The target was a LuxR family transcriptional regulator from Streptosporangiales, or possibly one domain of it.

Target sequence: MRVDDARFNAEPGVVTGLSRREAEVMELIADGHSNGQIARHLFLSEKTVKNHVNRIYAKLGADSRVTAIGLWRGRKAPGAPSRREPGEDPPR

Starting binder: SREEFERIMKAKIKEYKKYAEKYESDLMRRMLRRMQKDLAEGMEEEDIIDFAKIFEKELKEKRNQ

Computed backbone of the complex, before any changes:
Amino acid sequence: MRVDDARFNAEPGVVTGLSRREAEVMELIADGHSNGQIARHLFLSEKTVKNHVNRIYAKLGADSRVTAIGLWRGRKAPGAPSRREPGEDPPR
Amino acid sequence: SREEFERIMKAKIKEYKKYAEKYESDLMRRMLRRMQKDLAEGMEEEDIIDFAKIFEKELKEKRNQ
């Protein structure tokens, strides 16, 4: 129930709802850049970057940077749960 | 209005290009190329204003060197 519409809650708005600028910012977030680095890359103030980040998180349904990255990467590879990755190593 | 904003910013970009050539700055040229593209694509005014402010800061630093 909490995840029966995770694709619906997180993905329909993100796939069609992120602006070009927001997608650009999200890619830099996923590449590991800080807000300050993003601001320098895009010639924006950090305040403006934070505004974009807040909008992105709201559209993704993310409450954290880590969650946002996971949701973003899952959407770029539609229907690809993280467990299907071949690099999984179960040492534990 | 958006149309008036674009007219004002295009004029600023044209003026800024003179400084990018004066100081022979590839960074300034890239900034202006990006700013002009963003303006043409309907980017939010806040973003365009940020570009202008950052360019003005770079210009002020070039003048003081």
């Amino acid at each position: 129930m909490r995840v029966d519409d995770a694709r619906f809650n997180a993905e329909p708005g993100v796939v069609t709802g992120l602006s070009r600028r927001e997608a650009e910012v999200m890619e830099l977030i996923a590449d590991g850049h800080s807000n300050g680095q993003i601001a320098r890359h895009l010639f924006l103030s950090e305040k403006t970057v934070k505004n974009h980040v807040n909008r992105i998180y709201a559209k993704l349904g993310a409450d954290s940077r880590v969650t946002a990255i996971g949701l973003w990467r899952g959407r770029k590879a539609p229907g690809a749960p993280s467990r299907r990755e071949p690099g999984e190593d179960p040492p534990r | 209005s958006r149309e008036e904003f674009e007219r004002i910013m295009k004029a600023k970009i044209k003026e800024y290009k003179k400084y990018a050539e004066k100081y022979e700055s590839d960074l300034m040229r890239r900034m202006l190329r990006r700013m002009q593209k963003d303006l043409a694509e309907g980017m939010e005014e806040e973003d365009i204003i940020d570009f202008a402010k950052i360019f003005e800061k770079e210009l002020k630093e070039k003048r003081n060197q």

All structures and binding outcomes here were computational estimates, and none was measured.

With E46K/F51W in place, the target was predicted to be engaged less well than by the starting design, which remained the current lead. Binder Glu46 had hydrogen-bonded to target Thr48 and Asn51, while binder Phe51 had rested against target Leu42, Phe43 and Leu44. The candidate could not be placed reliably on the target, and the effects of charge reversal and added bulk could not be separated.

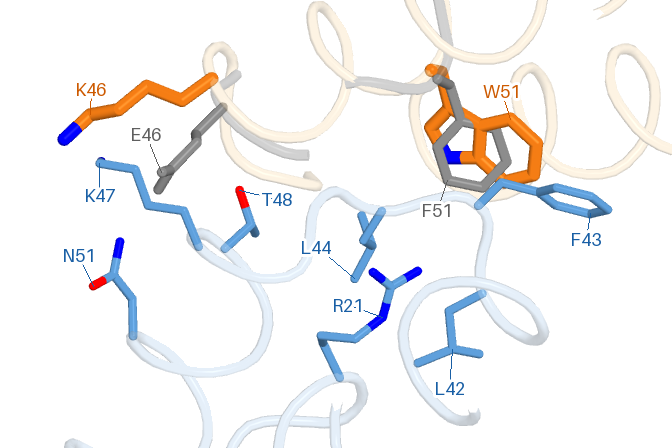
F51W and E46K overlaid on the earlier pose near target Phe43, Leu44 and Thr48, with old side chains gray, new ones orange and target residues blue. The close-ups each come from a single predicted structure, whose polar contacts are dashed; the text follows the consensus of the predictions, so the two can differ.

The F51T candidate was expected to bind far more strongly than the current lead, and replaced it. Threonine gave up the ring's hydrophobic packing for a hydrogen bond to the backbone of target Phe43. Binder Arg30 and Arg34 now also settled against Phe43, although binder Glu46 lost its bond to target Asn51. A small polar side chain probably satisfied the target backbone while leaving its neighbours room to close in.

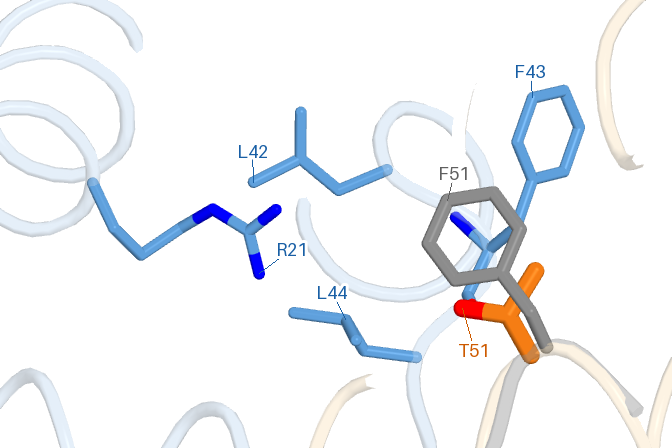
F51T beside target Leu42, Phe43 and Leu44.

When D50T was applied, predicted binding stayed about flat, and the current lead was kept. Binder Asp50 had hydrogen-bonded to target Ser45, including its backbone, and to Thr48. Threonine retained only the packing against target Leu44. The contacts did not explain why those bonds could be shed so cheaply.

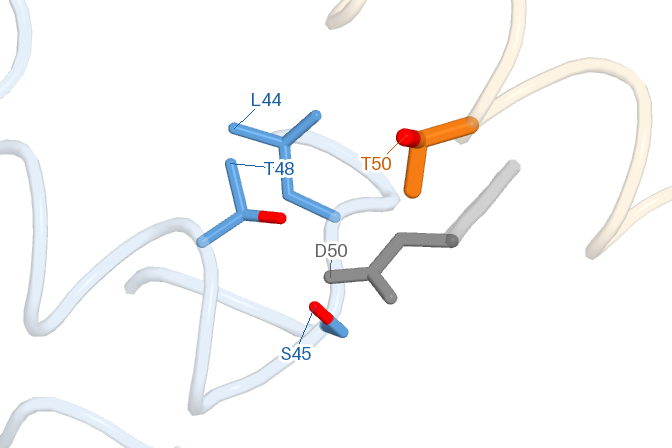
D50T beside target Leu44, Ser45 and Thr48.

With E46A/D47M/D50N, modelled engagement was far worse than for the current lead, and no dependable binding arrangement emerged. Binder Asp47 had formed a salt bridge with target Arg21, hydrogen-bonded to His52 and touched Leu44. Methionine could not supply that charge. Since binder Glu46 had only grazed the target and position 50 had tolerated threonine, D47M was the likeliest cause, though it was not isolated.

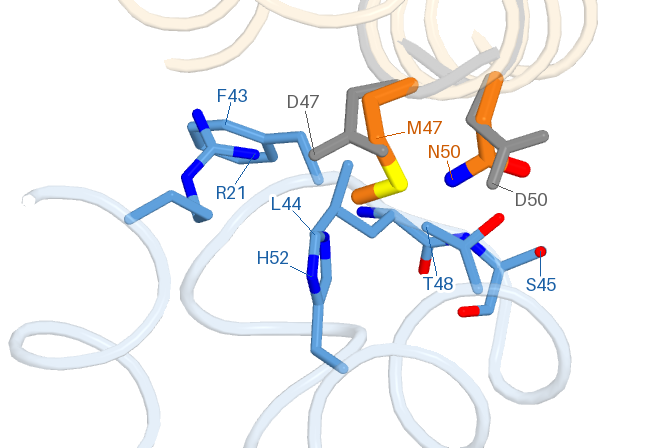
D50N and D47M overlaid on the earlier pose near target Arg21, Ser45 and His52.

The K37R/M43E candidate was predicted to show far stronger binding and became the current lead. Binder Lys37 had lacked a steady contact, and arginine only brushed target Glu24. Binder Met43 had lain against target Arg20 and Arg21; glutamate kept the Arg21 contact, and binder Glu46 gained a hydrogen bond to target Thr48. Negative charge plausibly suited this arginine-rich patch, but the gain belonged to the pair of substitutions.

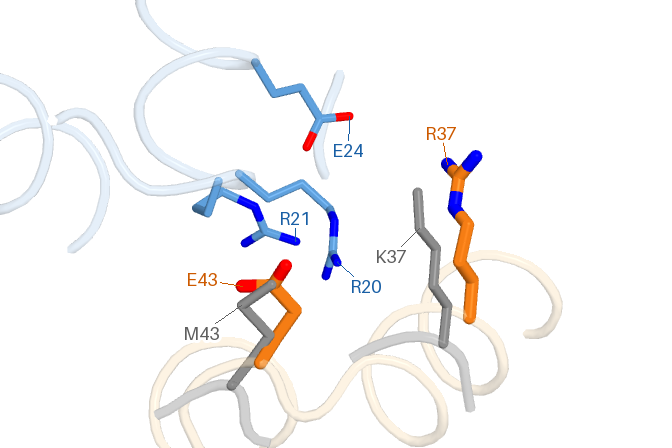
M43E and K37R beside target Arg20, Arg21 and Glu24.

Applying E43W sent computed binding sharply down, so binder Glu43 stayed. Tryptophan touched target Arg20 as well as Arg21, and binder Asp47 gained packing against Arg21, while binder Glu46 lost its bond to target Thr48. Extra contact apparently could not replace a complementary charge, a reading that also fitted the earlier methionine.

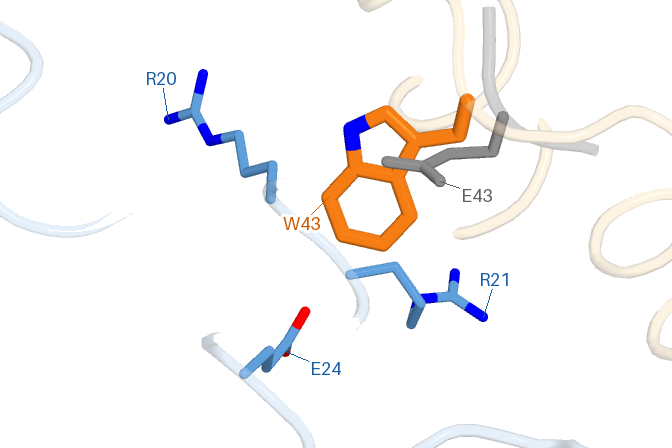
E43W beside target Arg20, Arg21 and Glu24.

With M31L/E44P/E46Q in place, the target was predicted to be engaged about as well as by the current lead, which was retained. Leucine took over methionine's contact with target Phe43. Proline gave up a salt bridge to target Arg55, and glutamine gave up a salt bridge to target Lys47 and a hydrogen bond to Thr48. Binder Ile54 also left target Leu44. These interactions seemed dispensable, unless another effect offset their loss.

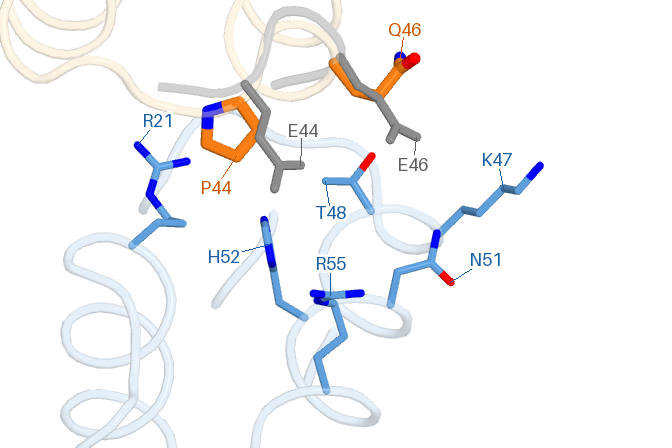
E46Q and E44P near target Lys47, Thr48, His52 and Arg55.

The E41M/D50K candidate was expected to bind far more weakly than the current lead, and its position on the target was uncertain. It removed the acid that paired binder Glu41 with target Arg20, and put lysine where binder Asp50 had bonded to target Ser45 and Thr48. Unlike the tolerated threonine, lysine is long and positive and may have been repelled by target Lys47, although either substitution could have contributed.

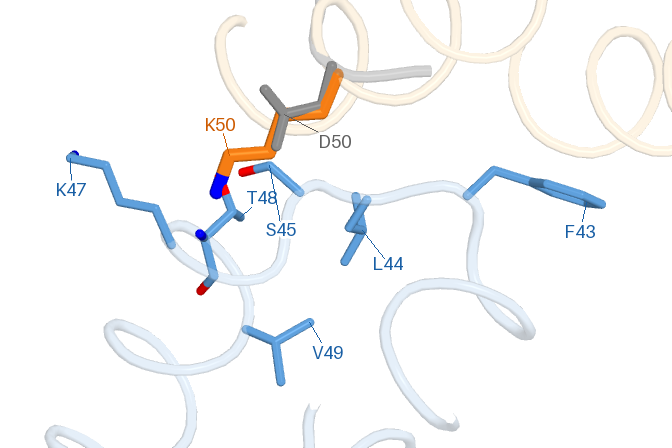
D50K overlaid on the earlier pose near target Ser45, Lys47 and Thr48.

When M31I/E41Q/E46Q was applied, predicted binding went up, and this candidate became the current lead. Binder Ile31 kept the contact with target Phe43. Binder Gln41 still lay along target Arg20 but exchanged the salt bridge for a backbone hydrogen bond. Binder Gln46 only skimmed target Thr48, and binder Thr51 lost its packing against Phe43. E46Q had already appeared in a neutral candidate, which pointed tentatively to position 31 or 41.

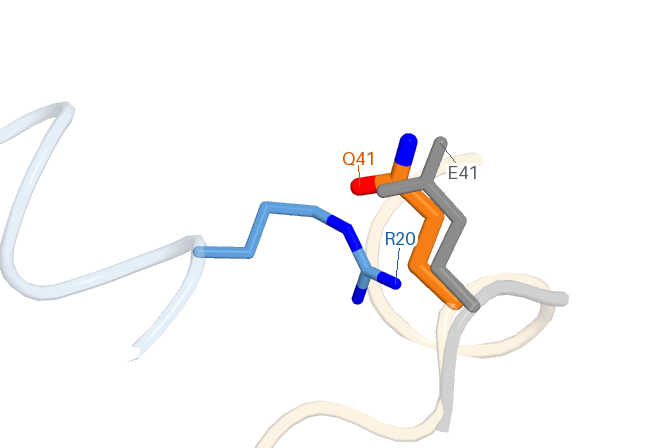
E41Q beside target Arg20.

With L27T/D50K/I54M, computed engagement was far poorer than for the current lead, and no trustworthy complex was obtained. Binder Leu27 and Ile54 had covered target Phe43, with Ile54 also reaching Leu44, so a smaller threonine and a more flexible methionine might have loosened that cover. The recurrence of D50K in a large loss strengthened the case against lysine there without proving it.

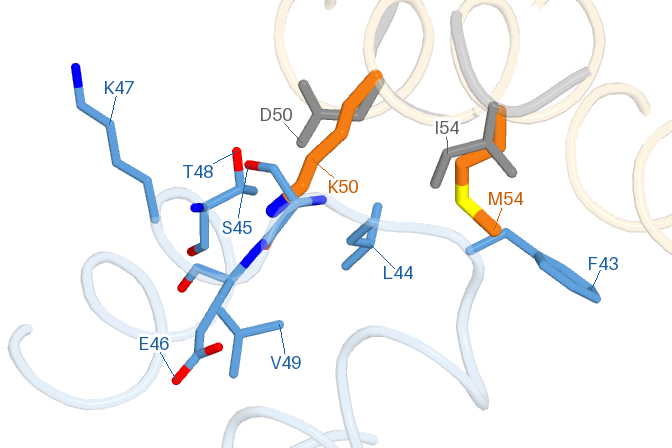
D50K and I54M overlaid on the earlier pose near target Phe43, Leu44, Ser45 and Lys47.

The E44P/D47S/I54K candidate was predicted to bind far more weakly than the current lead, with no well-defined placement. Serine removed the binder Asp47 charge facing target Arg21, and lysine brought a charge to the hydrophobic contact with target Phe43 and Leu44. Either seemed a likelier cause than the proline, which an earlier combination had tolerated.

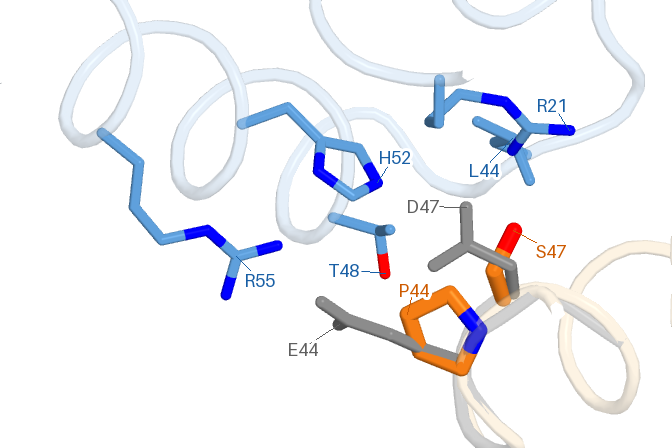
D47S and E44P overlaid on the earlier pose near target Arg21, His52 and Arg55.

Applying E44L/I54F lowered modelled binding, and the current lead stood. Leucine lost binder Glu44's salt bridge to target Arg55 and scarcely reached His52. Phenylalanine kept isoleucine's contacts with target Phe43 and Leu44, and binder Thr51 gained a backbone-to-backbone hydrogen bond with Phe43. Because that salt bridge had once been lost without net cost, a greasy residue in the loop or the bulkier ring may have mattered more.

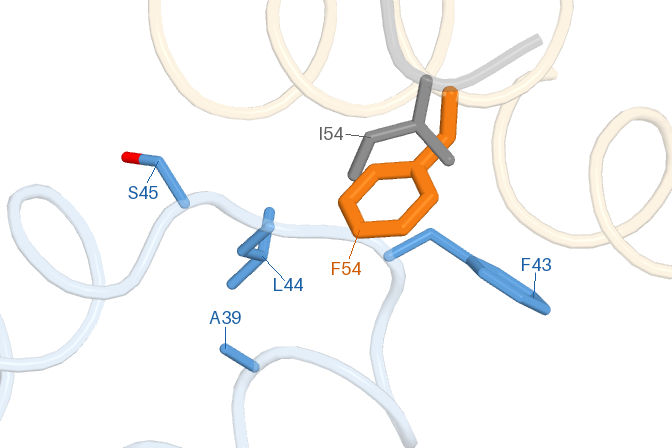
I54F beside target Phe43 and Leu44.

With R34Y in place, the target was expected to be engaged about as well as by the current lead, so arginine was kept. Binder Arg34 had paired with target Glu24 and leaned on Phe43, but sat near the like charge of target Arg21. Tyrosine instead packed against target Leu42 and Phe43. Binder Gln41 gained a hydrogen bond to target Arg20, while binder Arg37 approached the positive Arg20 and Arg21. Gains and losses presumably cancelled.

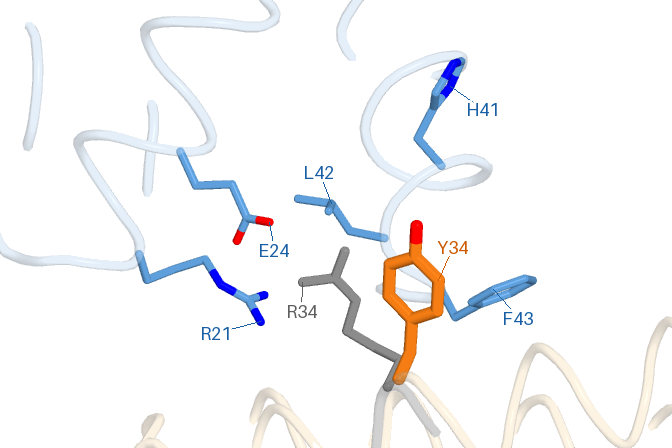
R34Y beside target Arg21, Glu24, Leu42 and Phe43.

The D38A/E43K/D47S candidate showed far weaker predicted binding than the current lead and could not be positioned with confidence. Binder Asp38 and Asp47 had formed salt bridges with target Arg21, and binder Glu43 by now paired with target Arg20. Neutralising the aspartates and reversing the glutamate's charge probably dismantled the acidic surface facing those arginines, though the individual shares were unknown.

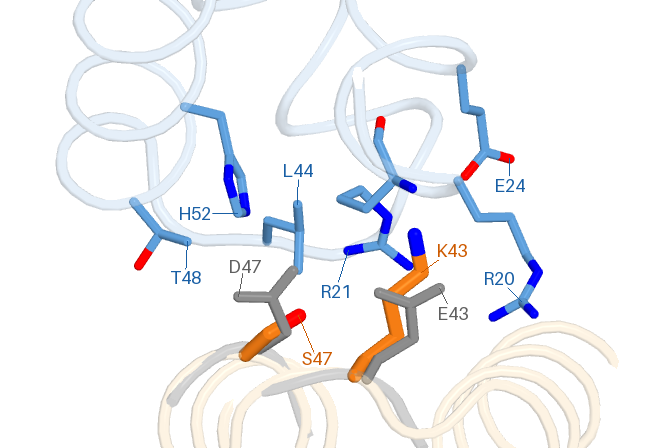
D47S and E43K overlaid on the earlier pose near target Arg20, Arg21 and His52.

When Q41E/D47T was applied, computed binding fell far below that of the current lead. Binder Glu41 traded the backbone hydrogen bond for its former salt bridge with target Arg20, which binder Arg37 now also touched. Binder Thr47 still bonded to target His52 but lost Arg21 and Leu44. Since Glu41 had served in earlier leads, losing Asp47 was the more plausible cause, and the His52 bond alone appeared insufficient.

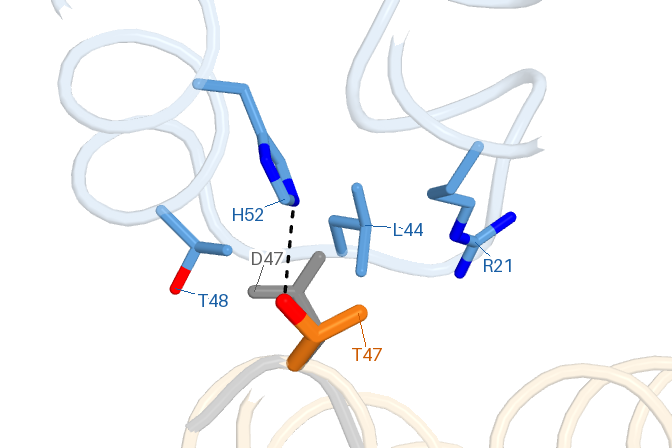
D47T near target Arg21, Leu44 and His52, with the old binder overlaid on the new pose.

With R63E, predicted engagement roughly matched that of the current lead, which was unchanged. Neither side chain at this position, near the end of the binder's third helix, made a lasting target contact. Added negative charge apparently offered little away from the interface.

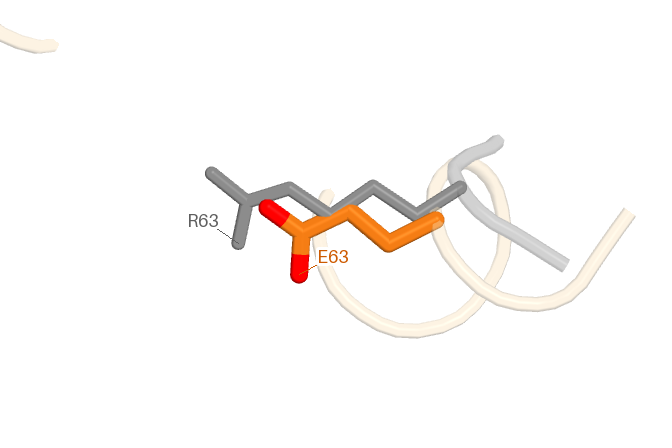
R63E, with no target residue near enough to be drawn.

The Q41M/E44F candidate was expected to bind more weakly than the current lead and was set aside. Methionine stayed against target Arg20 but lacked glutamine's backbone hydrogen bond, while phenylalanine exchanged the salt bridge to target Arg55 for contact with His52. Hydrophobic packing seemed a poor trade on this charged surface, although neither substitution was tested alone.

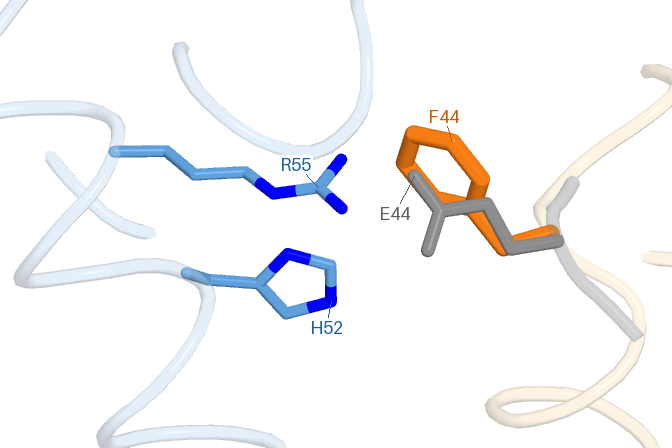
E44F beside target His52 and Arg55.

Applying R34N dropped predicted binding far below that of the current lead, and the candidate found no reliable fit on the target. Binder Arg34, on the second helix, had reached both target Glu24 and Phe43. Asparagine is short and neutral, so it probably supplied neither arginine's salt bridge nor the broad packing that tyrosine had offered in exchange.

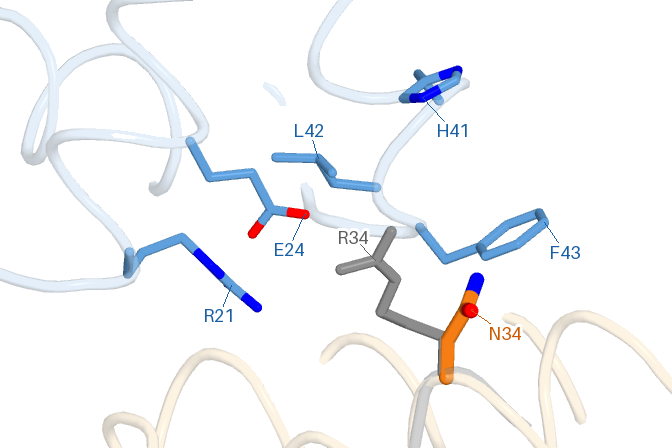
R34N overlaid on the earlier pose near target Arg21, Glu24, Leu42 and Phe43.

With E44D in place, modelled engagement stayed about level, and the current lead kept Glu44. Aspartate preserved the salt bridge to target Arg55, suggesting that the binder's loop could present an acid of either length.

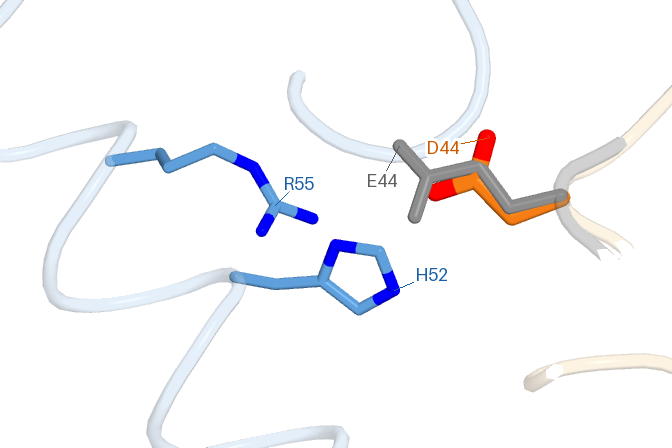
E44D beside target His52 and Arg55.

The best design overall carried M31I/K37R/E41Q/M43E/E46Q/F51T. It was predicted to bind far better than the starting design, through a confidently modelled interface.

Final binder: SREEFERIMKAKIKEYKKYAEKYESDLMRRILRRMQRDLAQGEEEQDIIDTAKIFEKELKEKRNQ

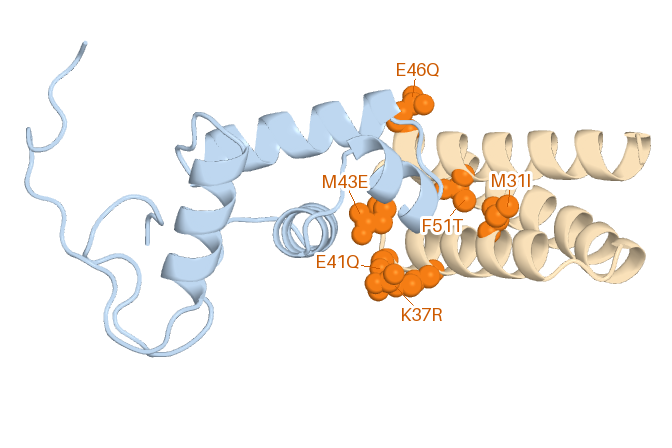
The whole final complex, with the target pale blue, the binder pale orange and the side chains that differ from the start as orange spheres.

The predictions favored a binder that met target Arg20 and Arg21 with an acidic cluster, made here of Asp38, Glu43 and Asp47. Every candidate lacking Asp47 fared far worse, although each carried other substitutions, and tryptophan alone at binder position 43 caused a large loss. Nearby, the best design used a polar glutamine at position 41, and either acid served at position 44.

They also favored enclosing target Phe43 and Leu44, with aliphatic side chains at binder positions 27, 31 and 54, support from Arg30, and a large residue such as arginine or tyrosine, rather than asparagine, at 34. At binder position 51, a small threonine bonding to the target backbone did far better than phenylalanine, while position 50 accepted aspartate or threonine. On the weaker evidence of combined substitutions, the choices to avoid were lysine at binder positions 43, 46, 50 and 54, large hydrophobic residues at 41 and 44, and added aromatic bulk at 51 and 54.